The target is a DUF3717 domain-containing protein from Pseudomonadota.

Target sequence: MNETVYSIEKIERAVNYWRGVEGPHDGVSLGETASRLANVYGNMIFTHEAVIAARDLDQALIGKIELAIKQQSLPLL

Starting antibody Fv, with heavy chain (HC) and light chain (LC) each numbered sequentially: VH: EVQLVESGGGLVQPGGSLRLSCAASGFTFSNYFMSWVRQAPGKGLEWVATINDDGSNIYYLDSVKGRFTISRDSSKNTLYLQMNSLRAEDTAVYYCAPVNIFDIGYWGQGTLVTVSS VL: DIQMTQSPSSLSASVGDRVTITCKASQNIRKYLAWYQQKPGKAPKTLIYLSSDLATGVPSRFSGSGSGTDFTLTISSLQPEDFATYFCLQLYSPPLTFGQGTKVEIK

Co-folded model of the target and the binder:
Amino acid sequence: MNETVYSIEKIERAVNYWRGVEGPHDGVSLGETASRLANVYGNMIFTHEAVIAARDLDQALIGKIELAIKQQSLPLL
Amino acid sequence: EVQLVESGGGLVQPGGSLRLSCAASGFTFSNYFMSWVRQAPGKGLEWVATINDDGSNIYYLDSVKGRFTISRDSSKNTLYLQMNSLRAEDTAVYYCAPVNIFDIGYWGQGTLVTVSS
Amino acid sequence: DIQMTQSPSSLSASVGDRVTITCKASQNIRKYLAWYQQKPGKAPKTLIYLSSDLATGVPSRFSGSGSGTDFTLTISSLQPEDFATYFCLQLYSPPLTFGQGTKVEIK
């Protein structure tokens, strides 16, 4: 079975996308989705992981990553 | 309102132990990495340890590795630092704070640890 | 490990002065730098994150700039309440490391 993987660069881009969408939250610099993705990114940094398998992420986060990738790929208006 | 209250500091002899606690409220504790940062009297800030959101990854300053243990209990919204084999250079105010890749967020008031003969 | 070299270590300035504090990273940290203010007897407070983004509630006289290795905190018109020590922090790569601090005295 082929498994989707996300590179650390793609996770970083997803963090920055959702940071832009959500803005600051709860007196910290990140909103809910950006915070959860920043946790994924931080774990990859600390464990020296260049990729993460989609099966290791919850379904809600996978949807958020895929939405971020899709929005960054849309044509200029 | 975000609150972080550190406790458990005090005077201890070299080689002794202390357990610090940090009670958190006003934010979703389980969504954040948590860190301990210390400041020796009259000195700068030094990162000590970080524990990730579910406790599965833990990182230490090299000089405390093997002596200090960071832990969290999300059912109590509490962060801990068990400090063993304390040395004079561990004397500092210890702060707890949520952290992410962009900043260390709200900081507690700190609790003073003094290691002296 | 990434060292953060902050300058100056201290300064004295008058109310209304423009104050500039710099941090230099030993390696490229892109924009993953934050600035903190600490008043005597208090915990640090975030001023700037991601090099240039102003934290909520921080007065607009504070600004940050820089990317890569060279970063600047600027206070455009120093106020009496700005008497404090200022720290930079890199969050690009563990271990997390602070600059040594800059003490700003109002005189």

All structures and binding effects here are model predictions, so experiments might show something different.

## Trial 1: HC 32 and 53

What do two conservative substitutions, HC Y32F in CDR-H1 and HC D53E in CDR-H2, do to the starting design?

Result: The variant is expected to be a stronger binder and becomes the parent sequence. HC 32 rests against target V28 with or without its hydroxyl. HC 53 stays against target N39, but the longer glutamate moves its hydrogen bond from N39 to N43, one helical turn along. That reach may help, although neither substitution is tested alone.

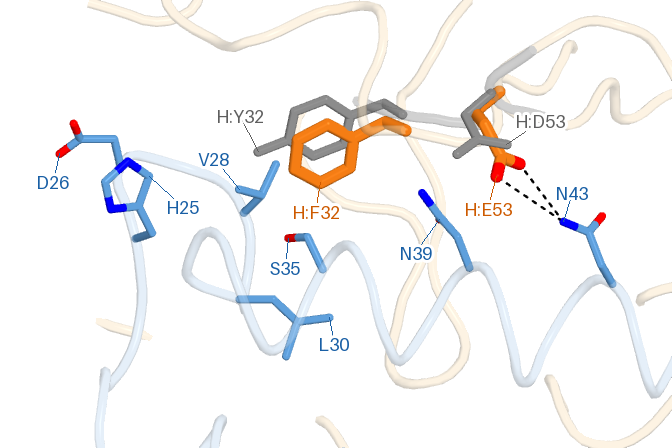
HC Y32F and D53E, with old side chains in gray, new ones in orange, and target residues including V28, N39 and N43 in blue. Dashes in these pictures mark polar contacts in a single prediction; the text counts only contacts that most of the models share.

## Trial 2: HC 59 and LC 50

How does the design fare with two smaller side chains, HC Y59I in CDR-H2 and LC L50V in CDR-L2?

Result: A stronger binder is expected, and both substitutions join the parent sequence. HC I59 keeps the tyrosine's contact with target F46, a natural partner for a hydrophobic side chain, although LC P94 loses its own contact there. LC V50 settles against target R19, whereas leucine only grazes N16 and R19. A better fit at either site could explain the gain.

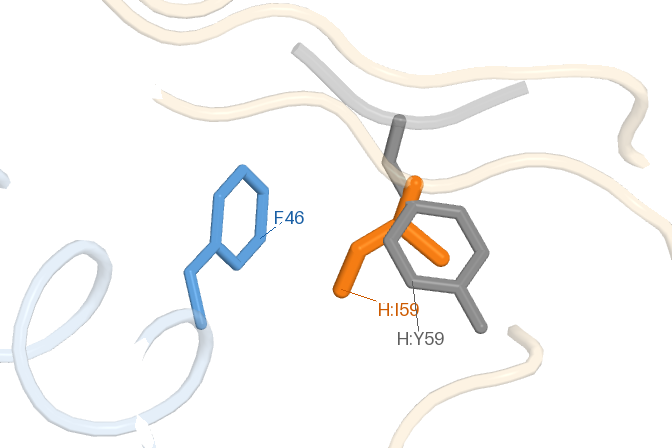
HC Y59I beside target F46.

## Trial 3: HC 32, LC 30 and 50

What follows from combining HC F32S, LC R30K in CDR-L1 and LC V50P?

Result: This design is expected to be a stronger binder, so all three substitutions carry forward. HC S32 gives up contact with target V28, while LC K30 preserves the salt bridge to target E12 and LC P50 still lies against target R19. Nearby, LC K31 gains a hydrogen bond to target N16 but also comes close to the like charge of R19. The new bond may outweigh the costs, though no single substitution can be credited.

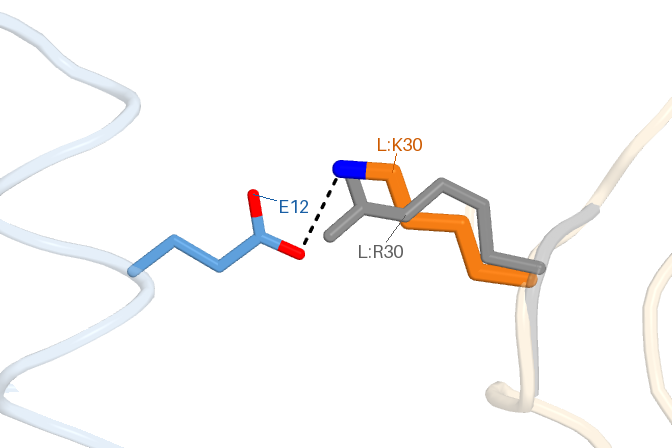
LC R30K beside target E12.

## Trial 4: HC 32 and LC 53

Does it matter if HC S32F restores the ring while LC D53E lengthens an acid in CDR-L2?

Result: Binding is expected to be about the same, and the parent sequence stays. HC F32 regains target V28, and HC V2 picks up target G27. Either acid at LC 53 forms a salt bridge with target R19, suggesting that side-chain length there has some leeway and that covering V28 adds little.

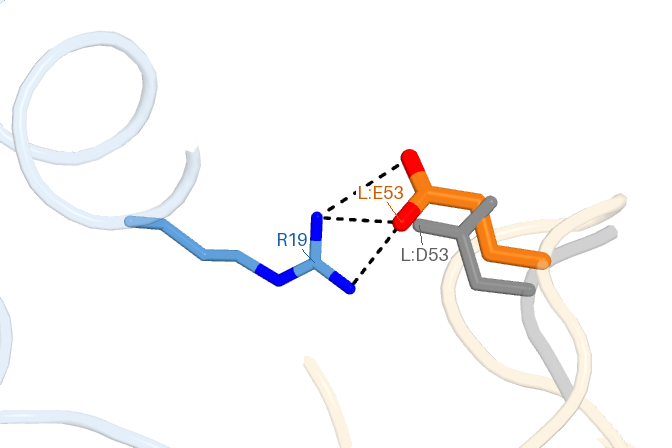
LC D53E beside target R19.

## Trial 5: HC 103 and LC 50

What happens when HC D103N removes a charge from CDR-H3 and LC P50V brings back valine?

Result: The variant is expected to be a comparable binder and is not adopted. HC 103 loses its hydrogen bond to target S29 and only brushes V28, while HC Y106 trades contact with target G27 for a hydrogen bond to D26. LC 50 meets target R19 either way. The lost bond therefore seems dispensable, or is offset by the new one.

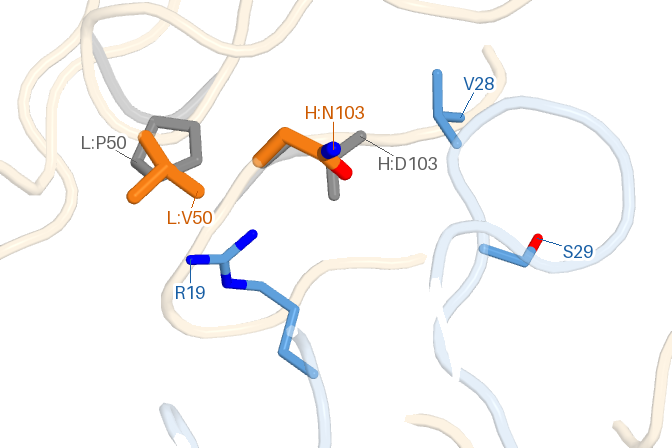
LC P50V and HC D103N with target R19, V28 and S29.

## Trial 6: HC 27 and LC 49

What is the effect of HC F27N in CDR-H1 together with the framework substitution LC Y49W?

Result: The pair is expected to give a weaker binder and is dropped. LC W49 lies against target R19 and L30, but the backbone hydrogen bond from this position to R19 disappears. HC 27 loses its faint contact with target V28, and HC Y106 leaves target G27. The missing bond may matter, or HC F27 may support its own loop in a way that interface contacts do not reveal.

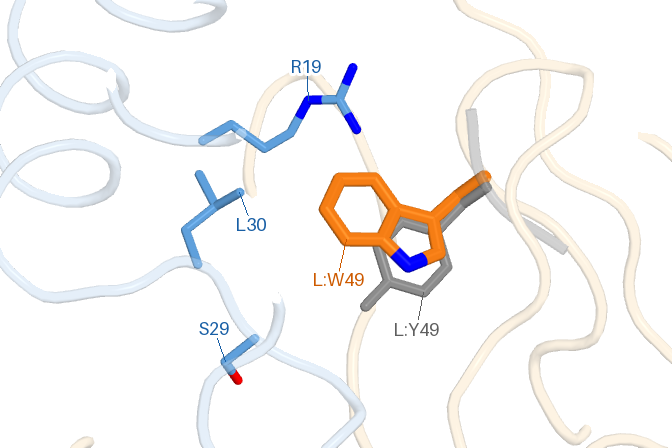
LC Y49W with target R19, S29 and L30.

## Trial 7: HC 52 and 57

How does CDR-H2 respond when HC N52G and HC N57Y replace two asparagines?

Result: A much weaker binder is expected, so the parent sequence stands. Both asparagines hydrogen-bond to target N43, their amides being able to donate and accept. HC G52 has no lasting target contact, and HC Y57 keeps only the contact with target F46. Losing two bonds to one residue is a likely cause, and glycine may also loosen the loop.

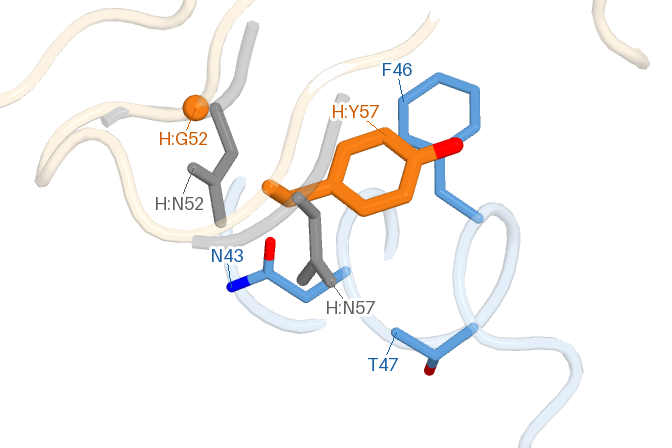
HC N57Y and N52G with target N43, F46 and T47.

## Trial 8: HC 31 and LC 94

What comes of pairing HC N31K in CDR-H1 with LC P94I in CDR-L3?

Result: This variant is expected to be a weaker binder and is set aside. HC 31 keeps its hydrogen bond to target N39, which uses the binder's backbone. LC 94 moves from target I45 to F46, while HC N52 and Y106 stop resting against target N43 and G27, respectively. LC K31 no longer sits near the like charge of target R19, but disturbed packing may outweigh that relief.

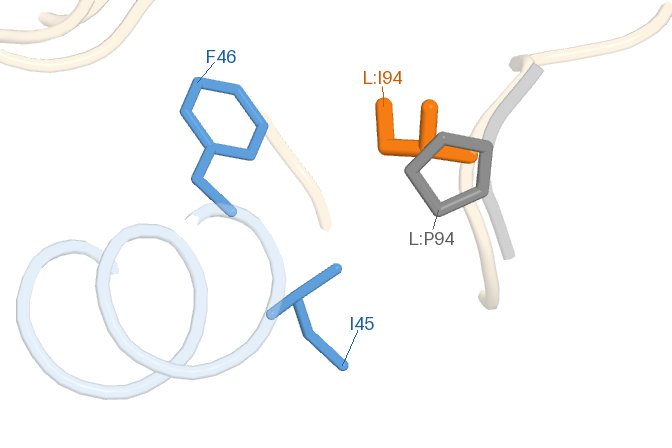
LC P94I with target I45 and F46.

## Trial 9: HC 32 and LC 50

What if HC S32Y and LC P50L return both positions to their starting residues?

Result: Expected binding is essentially unchanged, and the parent sequence is kept. HC Y32 only skims target V28, S29 and L30, and LC L50 exchanges proline's contact with target R19 for glancing ones with N16 and R19. HC N100 gains hydrogen bonds to the backbone of target G27 and V28 but leaves L30, and HC P98 reaches target V28. HC Y106 loses target G27, and LC K31 its bond to target N16. These gains and losses plausibly cancel.

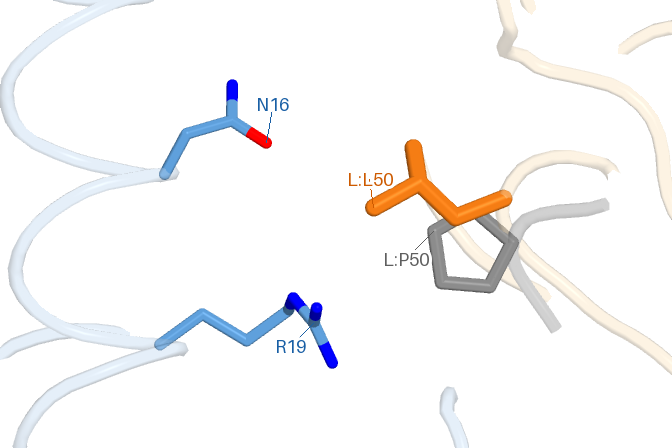
LC P50L with target N16 and R19.

## Trial 10: HC 53 and LC 94

How do HC E53W and LC P94T compare with the parent sequence?

Result: Together they are expected to make a much weaker binder, and neither is kept. HC W53 lies against target N39 and N43 but lacks glutamate's hydrogen bond to N43, and HC N52 no longer nestles against that residue. LC T94 shifts from target I45 to F46, as isoleucine does. Bulk seems a poor replacement for a polar partner of target N43, though losing the proline may contribute.

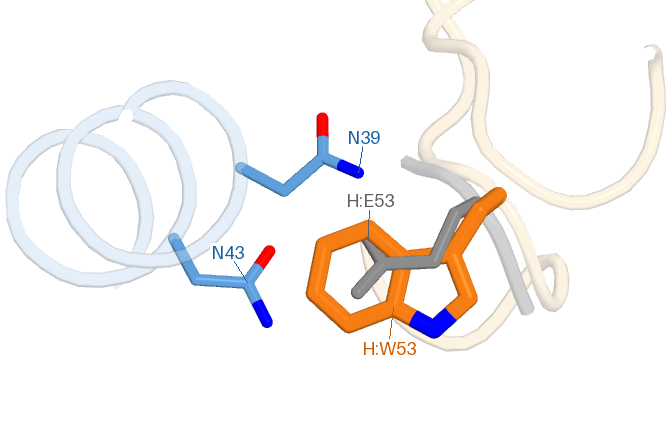
HC E53W with target N39 and N43.

## Trial 11: LC 32 and 49

What happens when two tyrosines are exchanged, through LC Y32K in CDR-L1 and LC Y49L?

Result: The design is expected to be a much weaker binder and is discarded. LC Y32 lies against target E12 and hydrogen-bonds to both E12 and N16. Lysine offers only a salt bridge to target E12, and LC K30 loses its own, so no bridge is gained overall. LC 49 loses its backbone bond to target R19, while HC F102 and Y106 lose target N16 and G27, respectively. Both substitutions could share the blame.

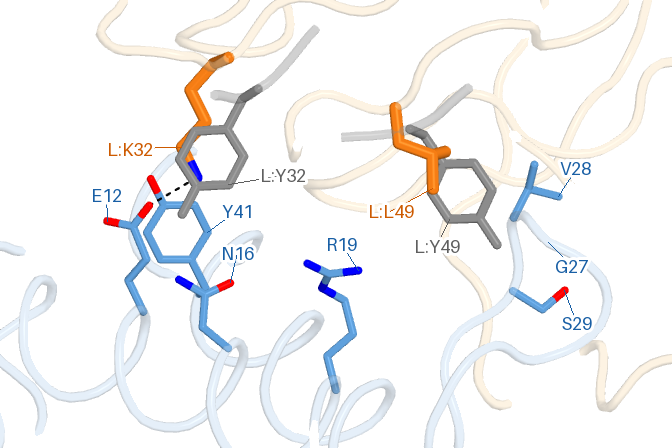
LC Y32K and Y49L with target residues including E12, N16 and R19.

## Trial 12: HC 52, 102 and 103

What does HC N52M do in combination with HC F102Q and HC D103Y in CDR-H3?

Result: A much weaker binder is expected, leaving the parent sequence in place. The ring of HC F102 touches target V15, N16, R19 and L30, whereas glutamine reaches only Y41. HC M52 trades a hydrogen bond to target N43 for contact with F46, and HC Y103 loses the bond to target S29. The antibody shifts on the target, with HC E53 also losing its bond to target N43 and HC N100 gaining one to target N39. The ring may be an anchor, but its share of the loss cannot be separated.

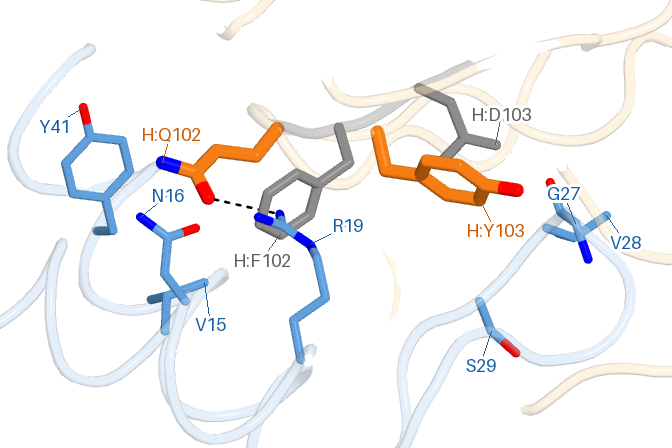
HC F102Q and D103Y with target residues including V15, R19, S29 and Y41.

## Trial 13: HC 57, LC 31 and 32

How does the combination of HC N57Y, LC K31N and LC Y32K fare?

Result: It is expected to be a much weaker binder and is not carried forward. HC Y57 touches target F46 and T47 but forfeits the bond to N43. LC N31 removes the like charge near target R19, yet also the bond to N16. LC K32 swaps tyrosine's contacts for a salt bridge to target E12. Hydrogen bonds thus vanish at both target N16 and N43, which probably explains the size of the drop.

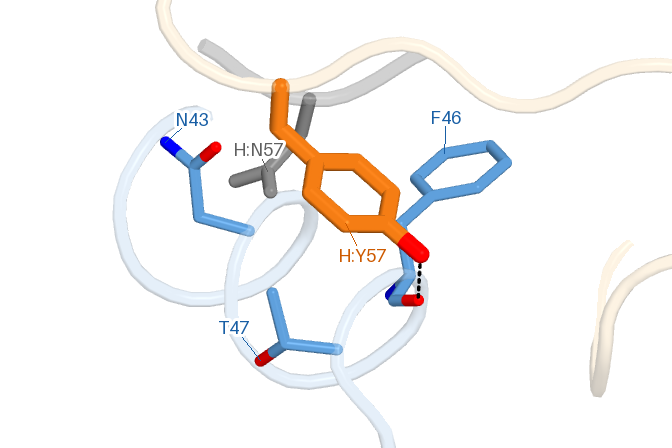
HC N57Y with target N43, F46 and T47.

## Trial 14: LC 30 and 32

What if lysine and tyrosine trade places through LC K30Y and LC Y32K?

Result: The swap is expected to yield a weaker binder, and the parent sequence remains. LC K32 takes over the salt bridge to target E12, but LC Y30 finds no stable partner, so the original tyrosine's hydrogen bonds go unreplaced. LC K31 also loses target N16, and LC P50 loses target R19. With net charge unchanged, placement appears to be what counts.

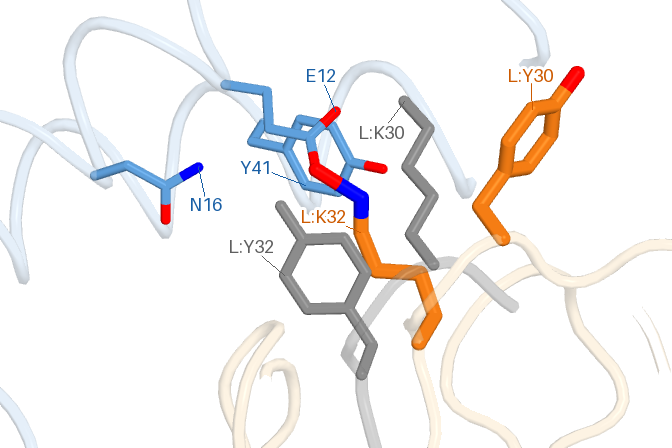
LC Y32K and K30Y with target E12, N16 and Y41.

## Trial 15: HC 31, 57 and 101

What is the effect of one substitution in each HC loop, N31D, N57Y and I101V?

Result: This variant is expected to be a much weaker binder and is dropped. HC D31 retains the backbone bond to target N39. HC Y57 again meets target F46 and T47 without bonding to N43, and the shorter HC V101 keeps target Y41 but loses V15. Every design carrying HC N57Y is predicted to bind far more weakly, which casts suspicion on it, though it never appears alone.

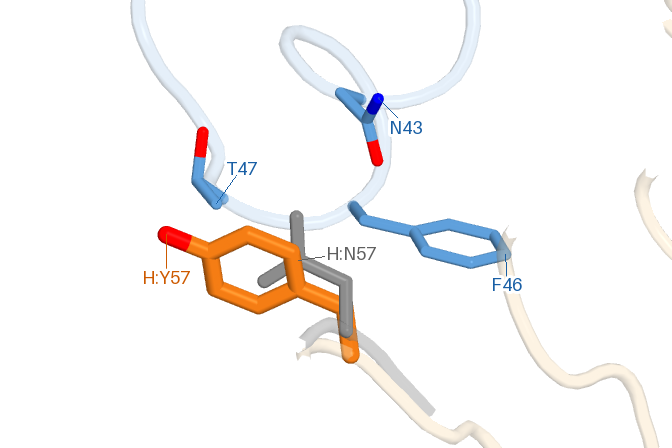
HC N57Y beside target N43, F46 and T47.

## Trial 16: HC 52 and 103

What follows when HC N52T accompanies HC D103Y?

Result: A weaker binder is expected, so neither substitution is adopted. HC T52 touches target N43 and F46 but lacks asparagine's hydrogen bond to N43. Where aspartate bonds only to target S29, HC Y103 spreads over target V28, S29 and L30 and bonds to the backbone of the last two. LC Y49 also gains a bond to target G27. These additions may be too little to repay the loss at target N43.

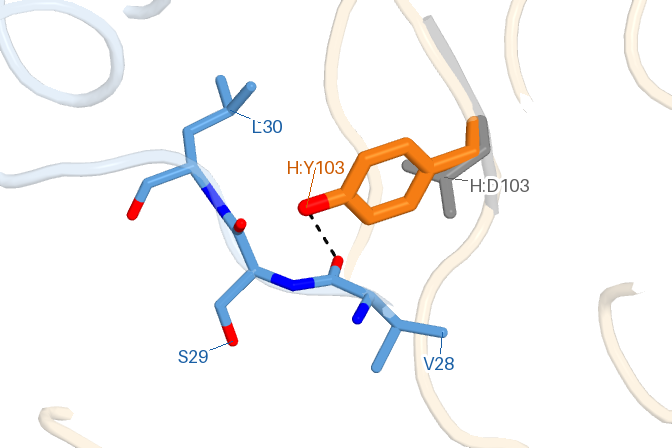
HC D103Y with target V28, S29 and L30.

## Trial 17: HC 103 and LC 32

How does the design respond to HC D103T with LC Y32F, which removes a hydroxyl?

Result: It is expected to be a weaker binder, and the parent sequence is retained. LC F32 still lies against target E12 but cannot make tyrosine's hydrogen bonds to E12 and N16. LC K31 and HC F102 lose target N16 too. HC T103 exchanges the bond to target S29 for contact with G27. Since trial 5 tolerates losing that bond, the missing hydroxyl is the likelier cause.

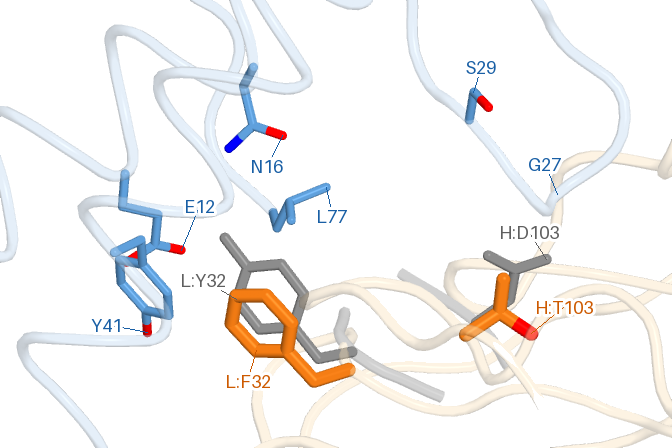
LC Y32F and HC D103T with target residues including E12, N16, G27 and S29.

## The resulting design

The best design comes from trial 3 and is expected to be a much stronger binder than the start. Its net substitutions are HC Y32S, D53E and Y59I, and LC R30K and L50P.

Final sequence: VH: EVQLVESGGGLVQPGGSLRLSCAASGFTFSNSFMSWVRQAPGKGLEWVATINEDGSNIIYLDSVKGRFTISRDSSKNTLYLQMNSLRAEDTAVYYCAPVNIFDIGYWGQGTLVTVSS VL: DIQMTQSPSSLSASVGDRVTITCKASQNIKKYLAWYQQKPGKAPKTLIYPSSDLATGVPSRFSGSGSGTDFTLTISSLQPEDFATYFCLQLYSPPLTFGQGTKVEIK

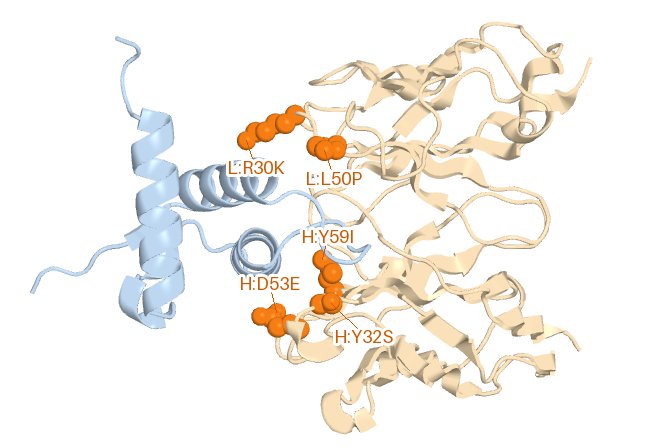
The whole final complex, with the target in pale blue, the binder in pale orange and side chains that differ from the start as orange spheres.

## What this target wants

Because substitutions always come in groups here, preferences at single positions are inferences. The predictions favor hydrogen-bonding side chains around target N43, supplied by HC N52, E53 and N57, with hydrophobic HC F33 and I59 against target F46 and LC P94 against target I45. They also favor sizeable nonpolar residues at HC 101 and 102, covering target V15, L30 and Y41.

At target E12 and N16, the favored arrangement is tyrosine at LC 32, a positive charge at LC 30 and a hydrogen-bond donor as long as lysine at LC 31. Either acid at LC 53 pairs with target R19, and tyrosine is preferred at LC 49. HC 32 and LC 50 accept several residues, and HC 103 appears to tolerate asparagine.

The predictions disfavor trading the hydrogen bonds to target N43 or N16 for bulk or charge, and shrinking the hydrophobic pair in CDR-H3. Extra contacts along the target's G27 to L30 loop bring no evident predicted gain.